# Fitting a nanobody to a polar face of β-strands

How do you grip a surface that offers so little grease? Our target is an alpha-galactosidase NEW3 domain-containing protein from Lentisphaerota, possibly just one domain of it. The site consists largely of β-strands rich in serine and threonine, with scattered charges. A binder must replace the hydrogen bonds these groups make with water while fitting closely against mostly short side chains.

Here is the target: MKTLIAICMMMTLITASGCWSSTSSQGGIVAADETFSITVPSSSTIKQGEVATVAVTLNRGAAFKQDVQVDIKADGISVTPKYIMVKASEKPEAKVQISVAKDAALGDYIVNVKATPATGKSASTACTVKVVSP

And here is our starting nanobody: EVQLVESGGGVVQPGGSLRLSCAASGFTFSDYNMYWYRQAAGIERELIATIFDDGDTQYVDSVKGRFTISRDNSENTMYLQMNSLRAEDTGLYYCARTIDYYNSRLYWGQGTLVTVSS

Predicted complex (target, then binder):
């Protein structure tokens, strides 16, 4: 099989670049120890014409029992869904699809994520999406 | 033409402080949200702080309580006050804005280097 060397090089490059980072922001009512955080990957690289999934993770402090509305905003690339309700009874993860048009301009795009409880402070963070050529 | 010029980077010991500036020109500064990003070696740029056009601020947890973003719209300048610096704060610091109201694509400054060495 003459493809073995190419597969090893691709696997090696993927493994060597496998430093993952995430970004988090805290909200809620700090004085009452009713806090949460919202976490997304710090960055994602997406080729023109492709779709990627980005995980949004809600980390609830033990005293934080509220539902949280998550708003996802970006322009120039498409995000789906733009609004998510993360109920206290549900798993604290949501998935957002980011779609990049074939003719989207190359460069970095900010995808803002805002998590809002019914009471207390909101938390905001962002994923920076690098749009590259195919 | 739009320009974003960062300054104030340098070498500092752990626990020290630095104040970065981002001088802006070529656009109505007060209309834009402004961002600080940093880039450590081998890592993609990461957002660390936002200042909105209305003056509200947001920080990622890793800098909250240590860094303060501010703006002076009369001087078309954004600032980042960095206190209690740690080795992991070493990197290139960039200011950014979105390219316009209808596109989240970022326009970057050239960066200023911050080195925290023990």
């Amino acid at each position: 099989m003459k493809t073995l060397i190419a597969i090893c090089m691709m696997m090696t490059l993927i493994t060597a670049s496998g430093c993952w980072s995430s970004t988090s922001s805290q909200g809620g009512i700090v004085a009452a120890d009713e806090t949460f955080s919202i976490t997304v990957p710090s960055s994602s690289t997406i080729k023109q014409g492709e779709v990627a999934t980005v995980a949004v993770t809600l980390n609830r402090g033990a005293a934080f029992k509220q539902d949280v509305q998550v708003d996802i905003k970006a322009d120039g690339i498409s995000v789906t869904p733009k609004y998510i309700m993360v109920k206290a009874s549900e798993k604290p993860e949501a998935k957002v699809q980011i779609s990049v048009a074939k003719d989207a301009a190359l460069g970095d795009y900010i995808v803002n994520v805002k998590a809002t409880p019914a009471t207390g402070k909101s938390a905001s963070t962002a994923c920076t999406v690098k749009v590259v050529s195919p | 033409e739009v320009q974003l010029v960062e300054s104030g980077g340098g070498v500092v010991q752990p626990g020290g402080s630095l104040r970065l500036s981002c001088a802006a020109s070529g656009f109505t500064f007060s209309d834009y949200n402004m961002y600080w990003y940093r880039q450590a070696a081998g890592i993609e740029r990461e957002l660390i702080a936002t200042i909105f056009d209305d003056g509200d601020t947001q920080y990622v947890d890793s800098v909250k309580g240590r860094f303060t973003i501010s703006r002076d719209n009369s001087e078309n300048t954004m600032y980042l006050q960095m206190n209690s610096l740690r080795a992991e704060d070493t990197g290139l610091y960039y200011c950014a804005r979105t390219i316009d109201y209808y596109n989240s694509r970022l326009y970057w400054g050239q960066g200023t280097l911050v080195t925290v060495s023990s």

Structures and outcomes alike are computed rather than measured, with each effect drawn from a comparison of predicted interfaces. Numbering runs sequentially along each chain, without an antibody scheme.

At the start, the binder's CDR3 makes backbone hydrogen bonds to target D75, D108 and I110. From the framework, Y37 hydrogen-bonds to target T128, W108 does the same with target D108, and E44 forms a salt bridge with target K130.

## Y35F

We begin in CDR1 with Y35F, which the calculation strongly disfavors. The tyrosine rests against target I110, and with phenylalanine the binder can no longer be placed reliably. Only a hydroxyl has gone, so we can infer a polar role that this contact alone does not reveal.

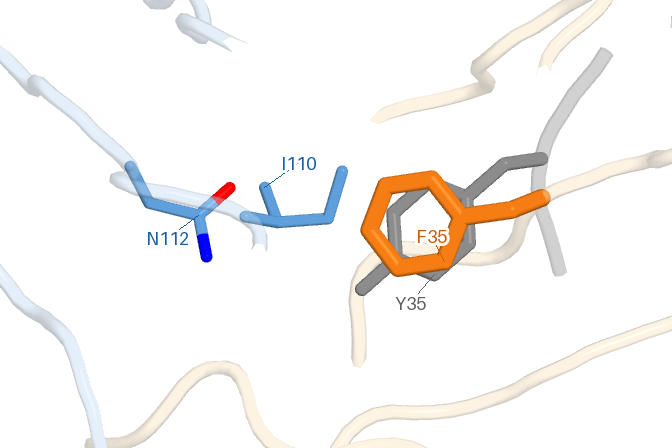
Y35F beside target I110 and N112, with the old side chain in gray, the new one in orange and target residues in blue. Only one of the repeated predictions is pictured each time, with dashes for its possible hydrogen bonds; the text goes by what most predictions agree on, which may be fewer bonds.

## S104Y

In CDR3, S104Y ranks far worse than the start. The serine sits against target D75 and I110 and pairs its backbone with both. The variant yields no trustworthy complex, perhaps because a ring cannot fit where the main chains come so close.

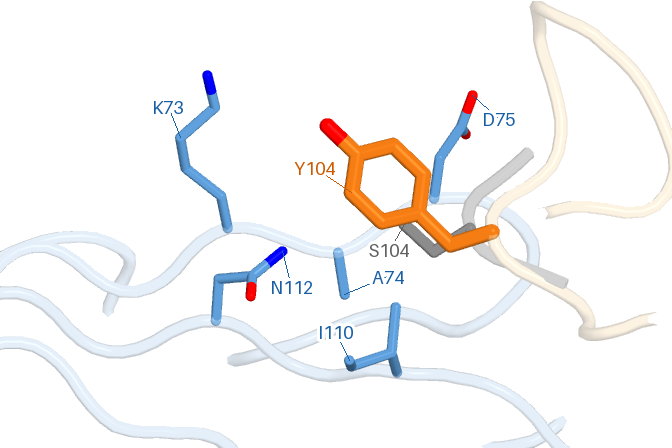
S104Y with target K73, A74, D75, I110 and N112.

## L106W

L106W, also in CDR3, is predicted to impair binding severely. The leucine touches target D108 and I110 and shares a backbone hydrogen bond with D108. With tryptophan the binding geometry is uncertain; its bulk may push the paired backbones apart.

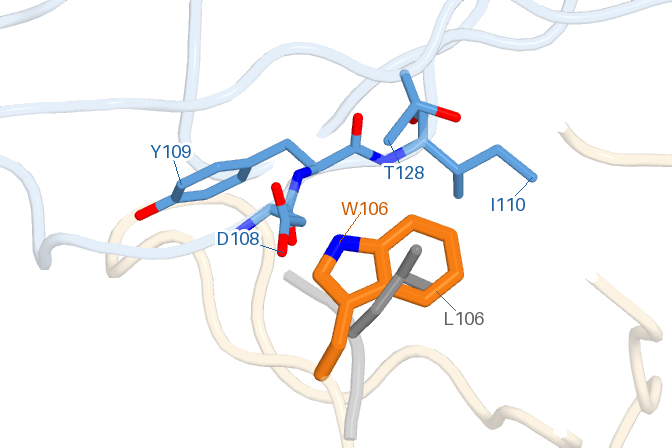
L106W laid onto the earlier design's pose, near target D108, Y109, I110 and T128.

## D56I

Now we move to CDR2, where D56I is expected to enhance affinity. The aspartate has no lasting contact with the target, whereas isoleucine lies across target S122, A123 and S124. Even small polar residues offer carbon atoms to lean on, and isoleucine can probably cover them without the cost of stripping water from a charge. This becomes the best design so far.

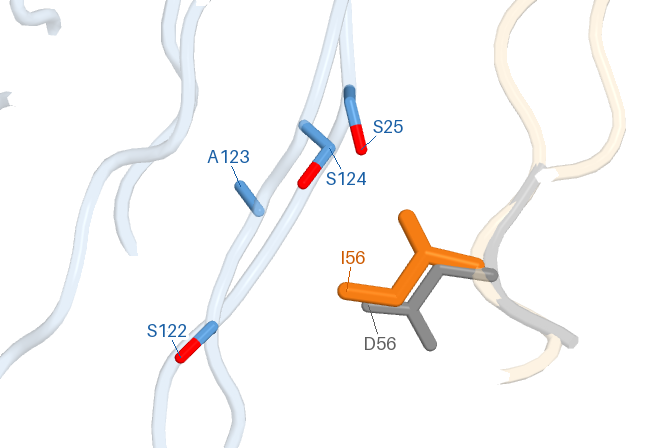
D56I near target S122, A123 and S124, with the old binder laid onto the new pose.

## T57Q

Next door, T57Q leaves the ranking about where it was. The threonine has a backbone hydrogen bond with target S25, which glutamine only grazes. Binder Q58 also loses a hydrogen bond to target T125 that appeared with D56I. The contacts do not explain why these losses cost so little, and we keep threonine.

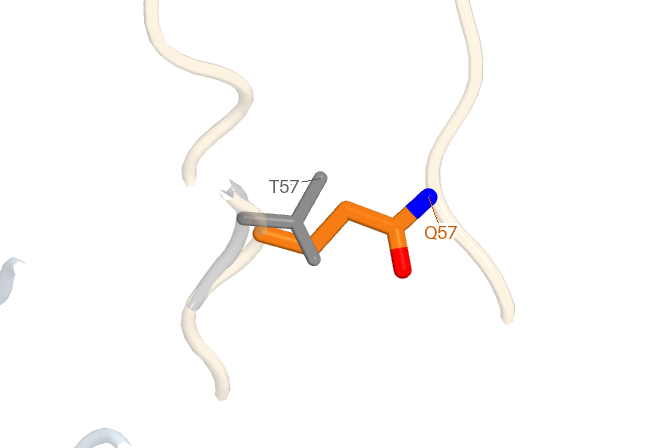
T57Q, with no target residue close enough to be drawn.

## L106Y

The calculation heavily disfavors L106Y in CDR3. Leucine's backbone bond to target D108 and its contact with I110 give way to an unreliable placement. As with tryptophan, a rigid aromatic ring seems a poor match for this space.

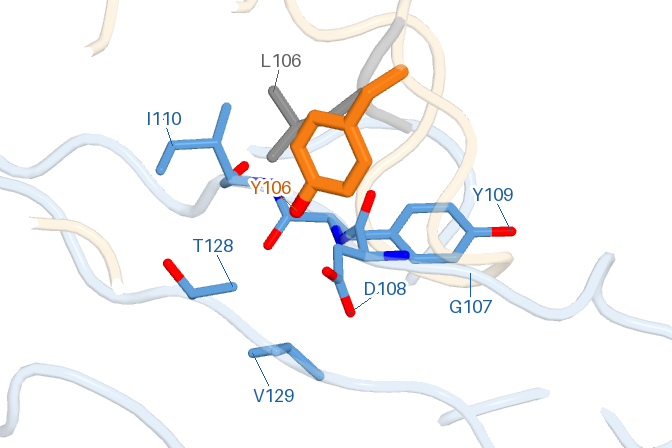
L106Y laid onto the earlier design's pose, with target residues including D108, I110 and T128.

## F52L/Y101W

This step joins F52L in CDR2 with Y101W in CDR3, and it ranks far below the best design so far. Binder F52 spreads over target N112, S124 and T125, while Y101 has no consistent partner. The variant cannot be positioned with confidence. Losing a flat ring over the strands could be responsible, as could added bulk in CDR3, and we cannot separate the two.

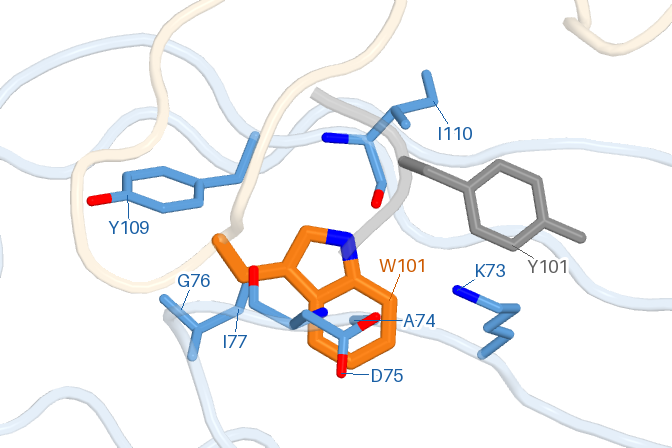
Y101W laid onto the earlier design's pose, near target K73 through I77, Y109 and I110.

## S104H

S104H is expected to reduce affinity sharply. Serine holds CDR3 to the backbone of target D75 and I110, and histidine leaves no dependable complex to inspect. Histidine can make hydrogen bonds too, so polarity alone appears insufficient, and size is again the likely obstacle.

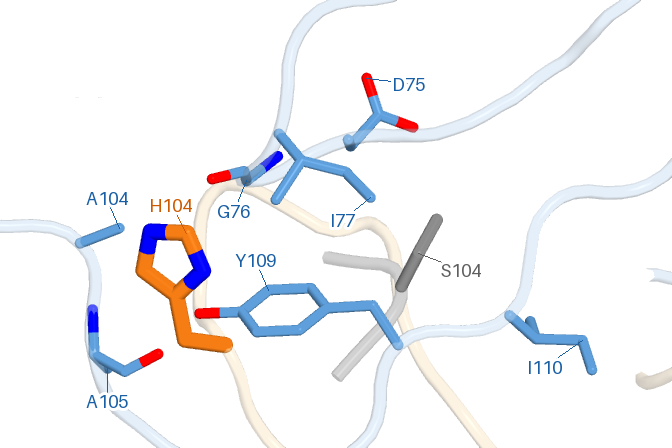
S104H laid onto the earlier design's pose, with target residues including D75, G76 and I110.

## R105L

Predicted binding hardly changes with R105L in CDR3. Arginine leans on target A105 and Y109; leucine keeps Y109 and meets G107 instead. Binder R45 also gains a backbone hydrogen bond to target K130. The arginine's carbon chain may matter more than its charge, but the substitution is not carried forward.

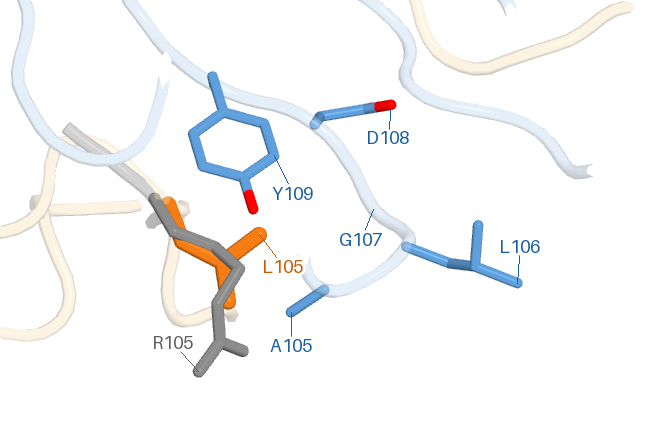
R105L beside the target stretch from A105 to Y109.

## I56L/Y101L

The calculation favors I56L/Y101L, which alters CDR2 and CDR3 together. Binder L56 retains the contacts with target S122, A123 and S124 and extends them to K121. Binder L101 brushes target D75, where tyrosine had no steady contact. Broader coverage by L56 is a plausible reason, though neither substitution is tested alone. Both enter the best design so far.

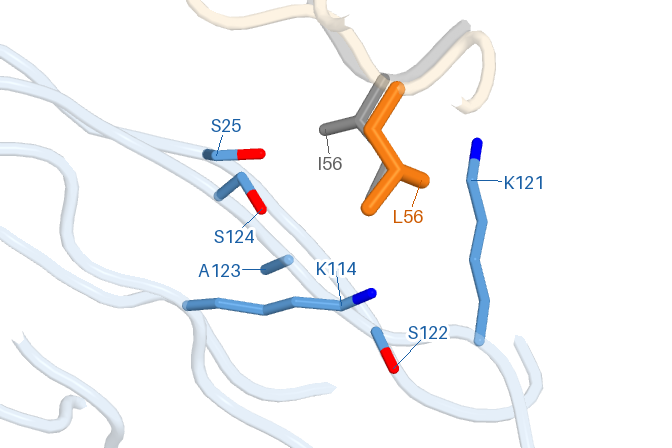
I56L with target S25, K114 and K121 through S124.

## L106Y

On this new background, L106Y again ranks far worse. Leucine still contacts target D108 and I110, and tyrosine again leaves the binder's position in doubt. The changes at 56 and 101 do not rescue it, which suggests a local problem of shape.

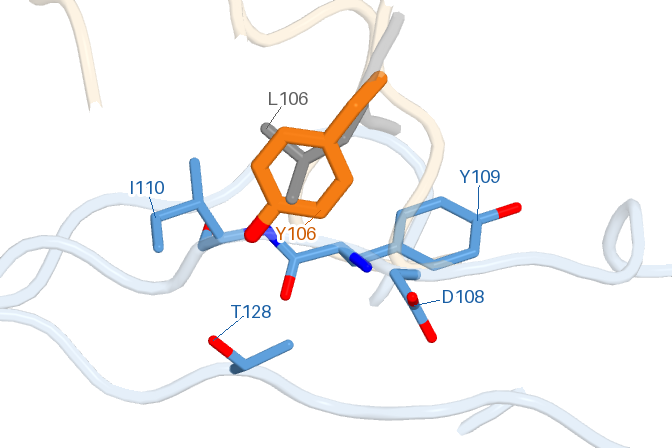
L106Y laid onto the earlier design's pose, beside target D108, Y109, I110 and T128.

## R105V

R105V is predicted to impair binding greatly. The arginine lies against target A105 and Y109, but the valine variant has no reliable arrangement. Recall that leucine was tolerated here, albeit on an earlier background, so lost charge is an unlikely explanation. Valine is shorter and branches next to the backbone, so it may fall short of Y109 or distort CDR3.

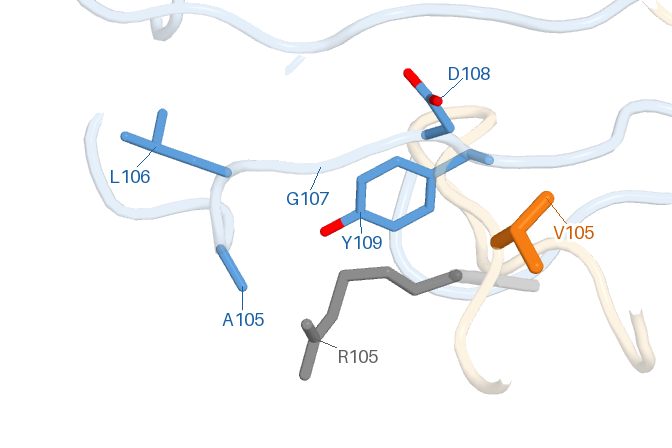
R105V laid onto the earlier design's pose, near target A105 through Y109.

## S104P

With S104P, the ranking falls a long way. This time we can inspect the contacts: proline touches target D75, G76, Y109 and I110 and keeps the backbone bond to I110, but serine's hydrogen bonding to D75 disappears. Proline has neither an amide hydrogen nor a hydroxyl to donate, and it constrains the loop, either of which could matter. New contacts from binder R45 to target K130 and binder D61 to target S22 do not compensate.

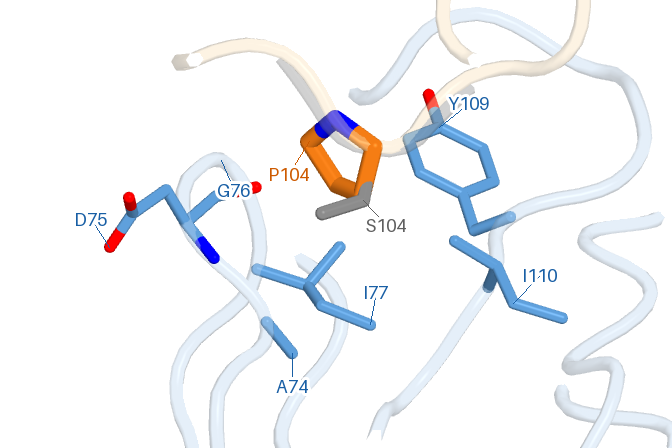
S104P among target A74 through I77, Y109 and I110.

## N103G

The calculation is essentially indifferent to N103G in CDR3. Asparagine skims target D75, G76 and Y109, and glycine skims only D75. Binder S104 and L106 lose their backbone pairing with target D75 and D108, respectively, and L106 no longer rests on D108. Meanwhile, binder R45, V60 and D61 gain contacts with target K130, T23 and S22. These may offset the losses, and the result cautions us against blaming proline's effect on one backbone bond. We keep asparagine.

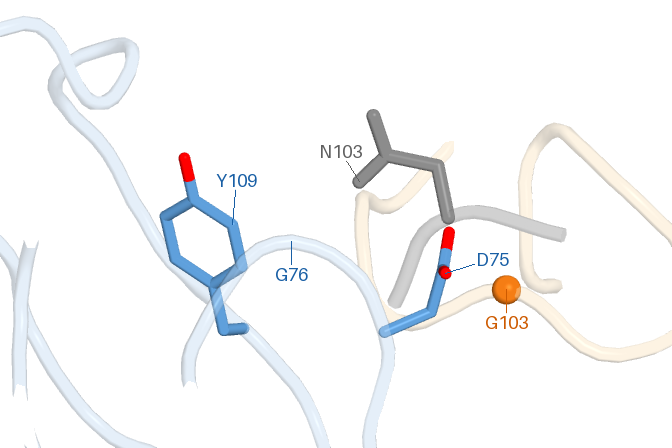
N103G near target D75, G76 and Y109.

## Q58S

Back in CDR2, Q58S is predicted to improve binding. Glutamine touches target T23 and T125 and hydrogen-bonds to T125. Serine gives up T23 but preserves the T125 interactions, plausibly at a lower cost because it has less flexibility to lose. Elsewhere, binder R45 gains its backbone bond to target K130 and binder D61 meets target S22, while binder L106 slips off target I110. We carry Q58S forward.

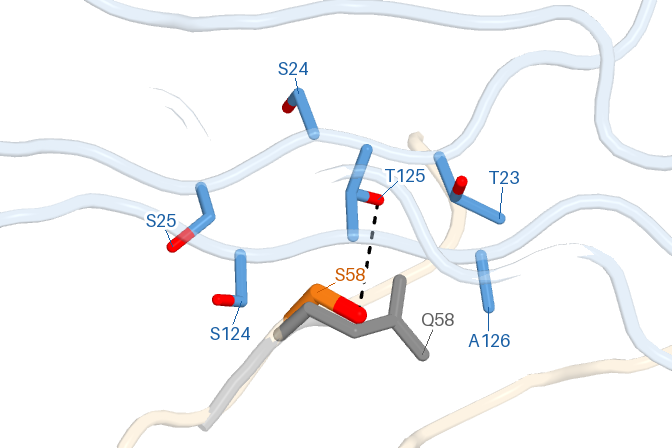
Q58S with target T23 through S25 and S124 through A126.

## N33F/D54E

Combining N33F in CDR1 with D54E in CDR2 ranks about level with the best design so far. Phenylalanine settles against target N112, which asparagine scarcely reaches, but glutamate fails to keep aspartate's salt bridge to target K114. Binder L106 regains target I110, and binder L56 loses target A123. Gains and losses may cancel, and neither substitution is kept.

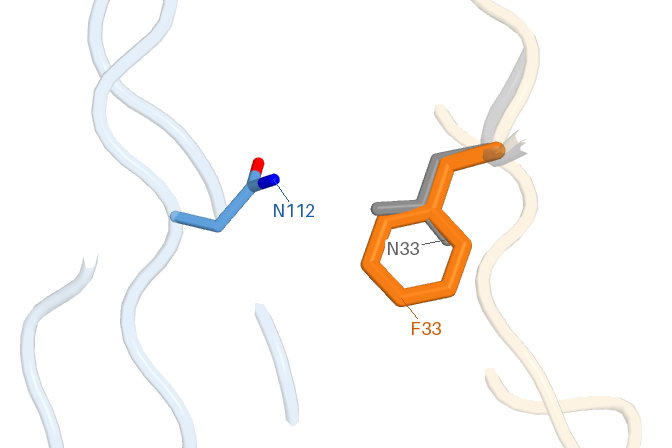
N33F beside target N112.

## T98S

T98S in CDR3 is expected to leave affinity much the same. Threonine only grazes target I110, and serine has no persistent contact, although binder L106 returns to I110. The methyl group seems to contribute little, and threonine stays.

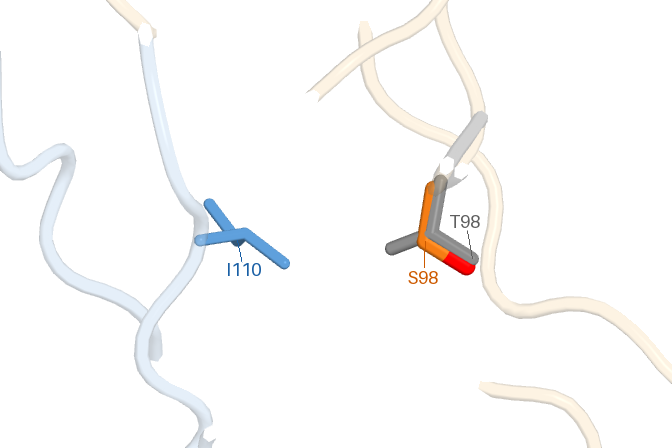
T98S near target I110.

## D56L/Q58S/Y101L

The best design overall carries D56L/Q58S/Y101L. It ranks far better than the start, and its interface is predicted with confidence.

Its sequence is: EVQLVESGGGVVQPGGSLRLSCAASGFTFSDYNMYWYRQAAGIERELIATIFDDGLTSYVDSVKGRFTISRDNSENTMYLQMNSLRAEDTGLYYCARTIDLYNSRLYWGQGTLVTVSS

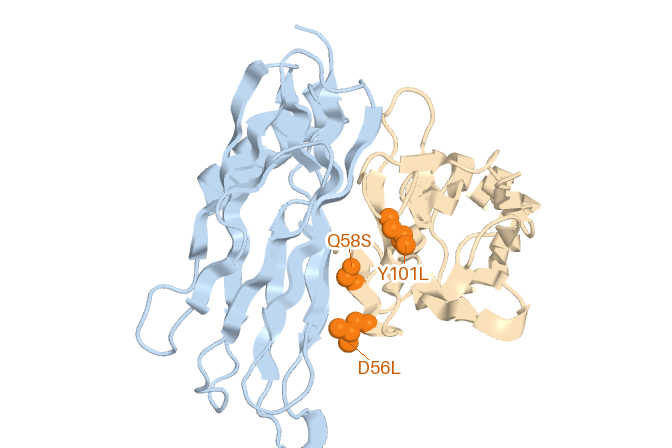
The whole final complex, with the target in pale blue, the binder in pale orange and the D56L/Q58S/Y101L side chains as orange spheres.

So what does this target want? The predictions favor a CDR3 whose backbone pairs with target D75, D108 and I110. That calls for a small serine at binder position 104, arginine or leucine at 105 to reach target Y109, and leucine at 106.

In CDR2, they favor an aliphatic side chain at 56 over target S122 through S124, with leucine ranking best when accompanied by L101, and a short hydrogen-bonding residue at 58 facing target T125. In CDR1 they favor tyrosine at 35, which hydrogen-bonds to target N112 in the final model, a possible reason its hydroxyl matters. Binder F52 covers the strands, Y37 bonds to target T128, and the acidic E44 and D54 pair with target K130 and K114, though none of these is tested alone.

The predictions argue against aromatic rings at binder positions 104 and 106, proline at 104, valine at 105, phenylalanine at 35 and the F52L/Y101W pair. On this polar face, they favor keeping bulk away from the paired backbones and placing moderate hydrophobic side chains where there is room.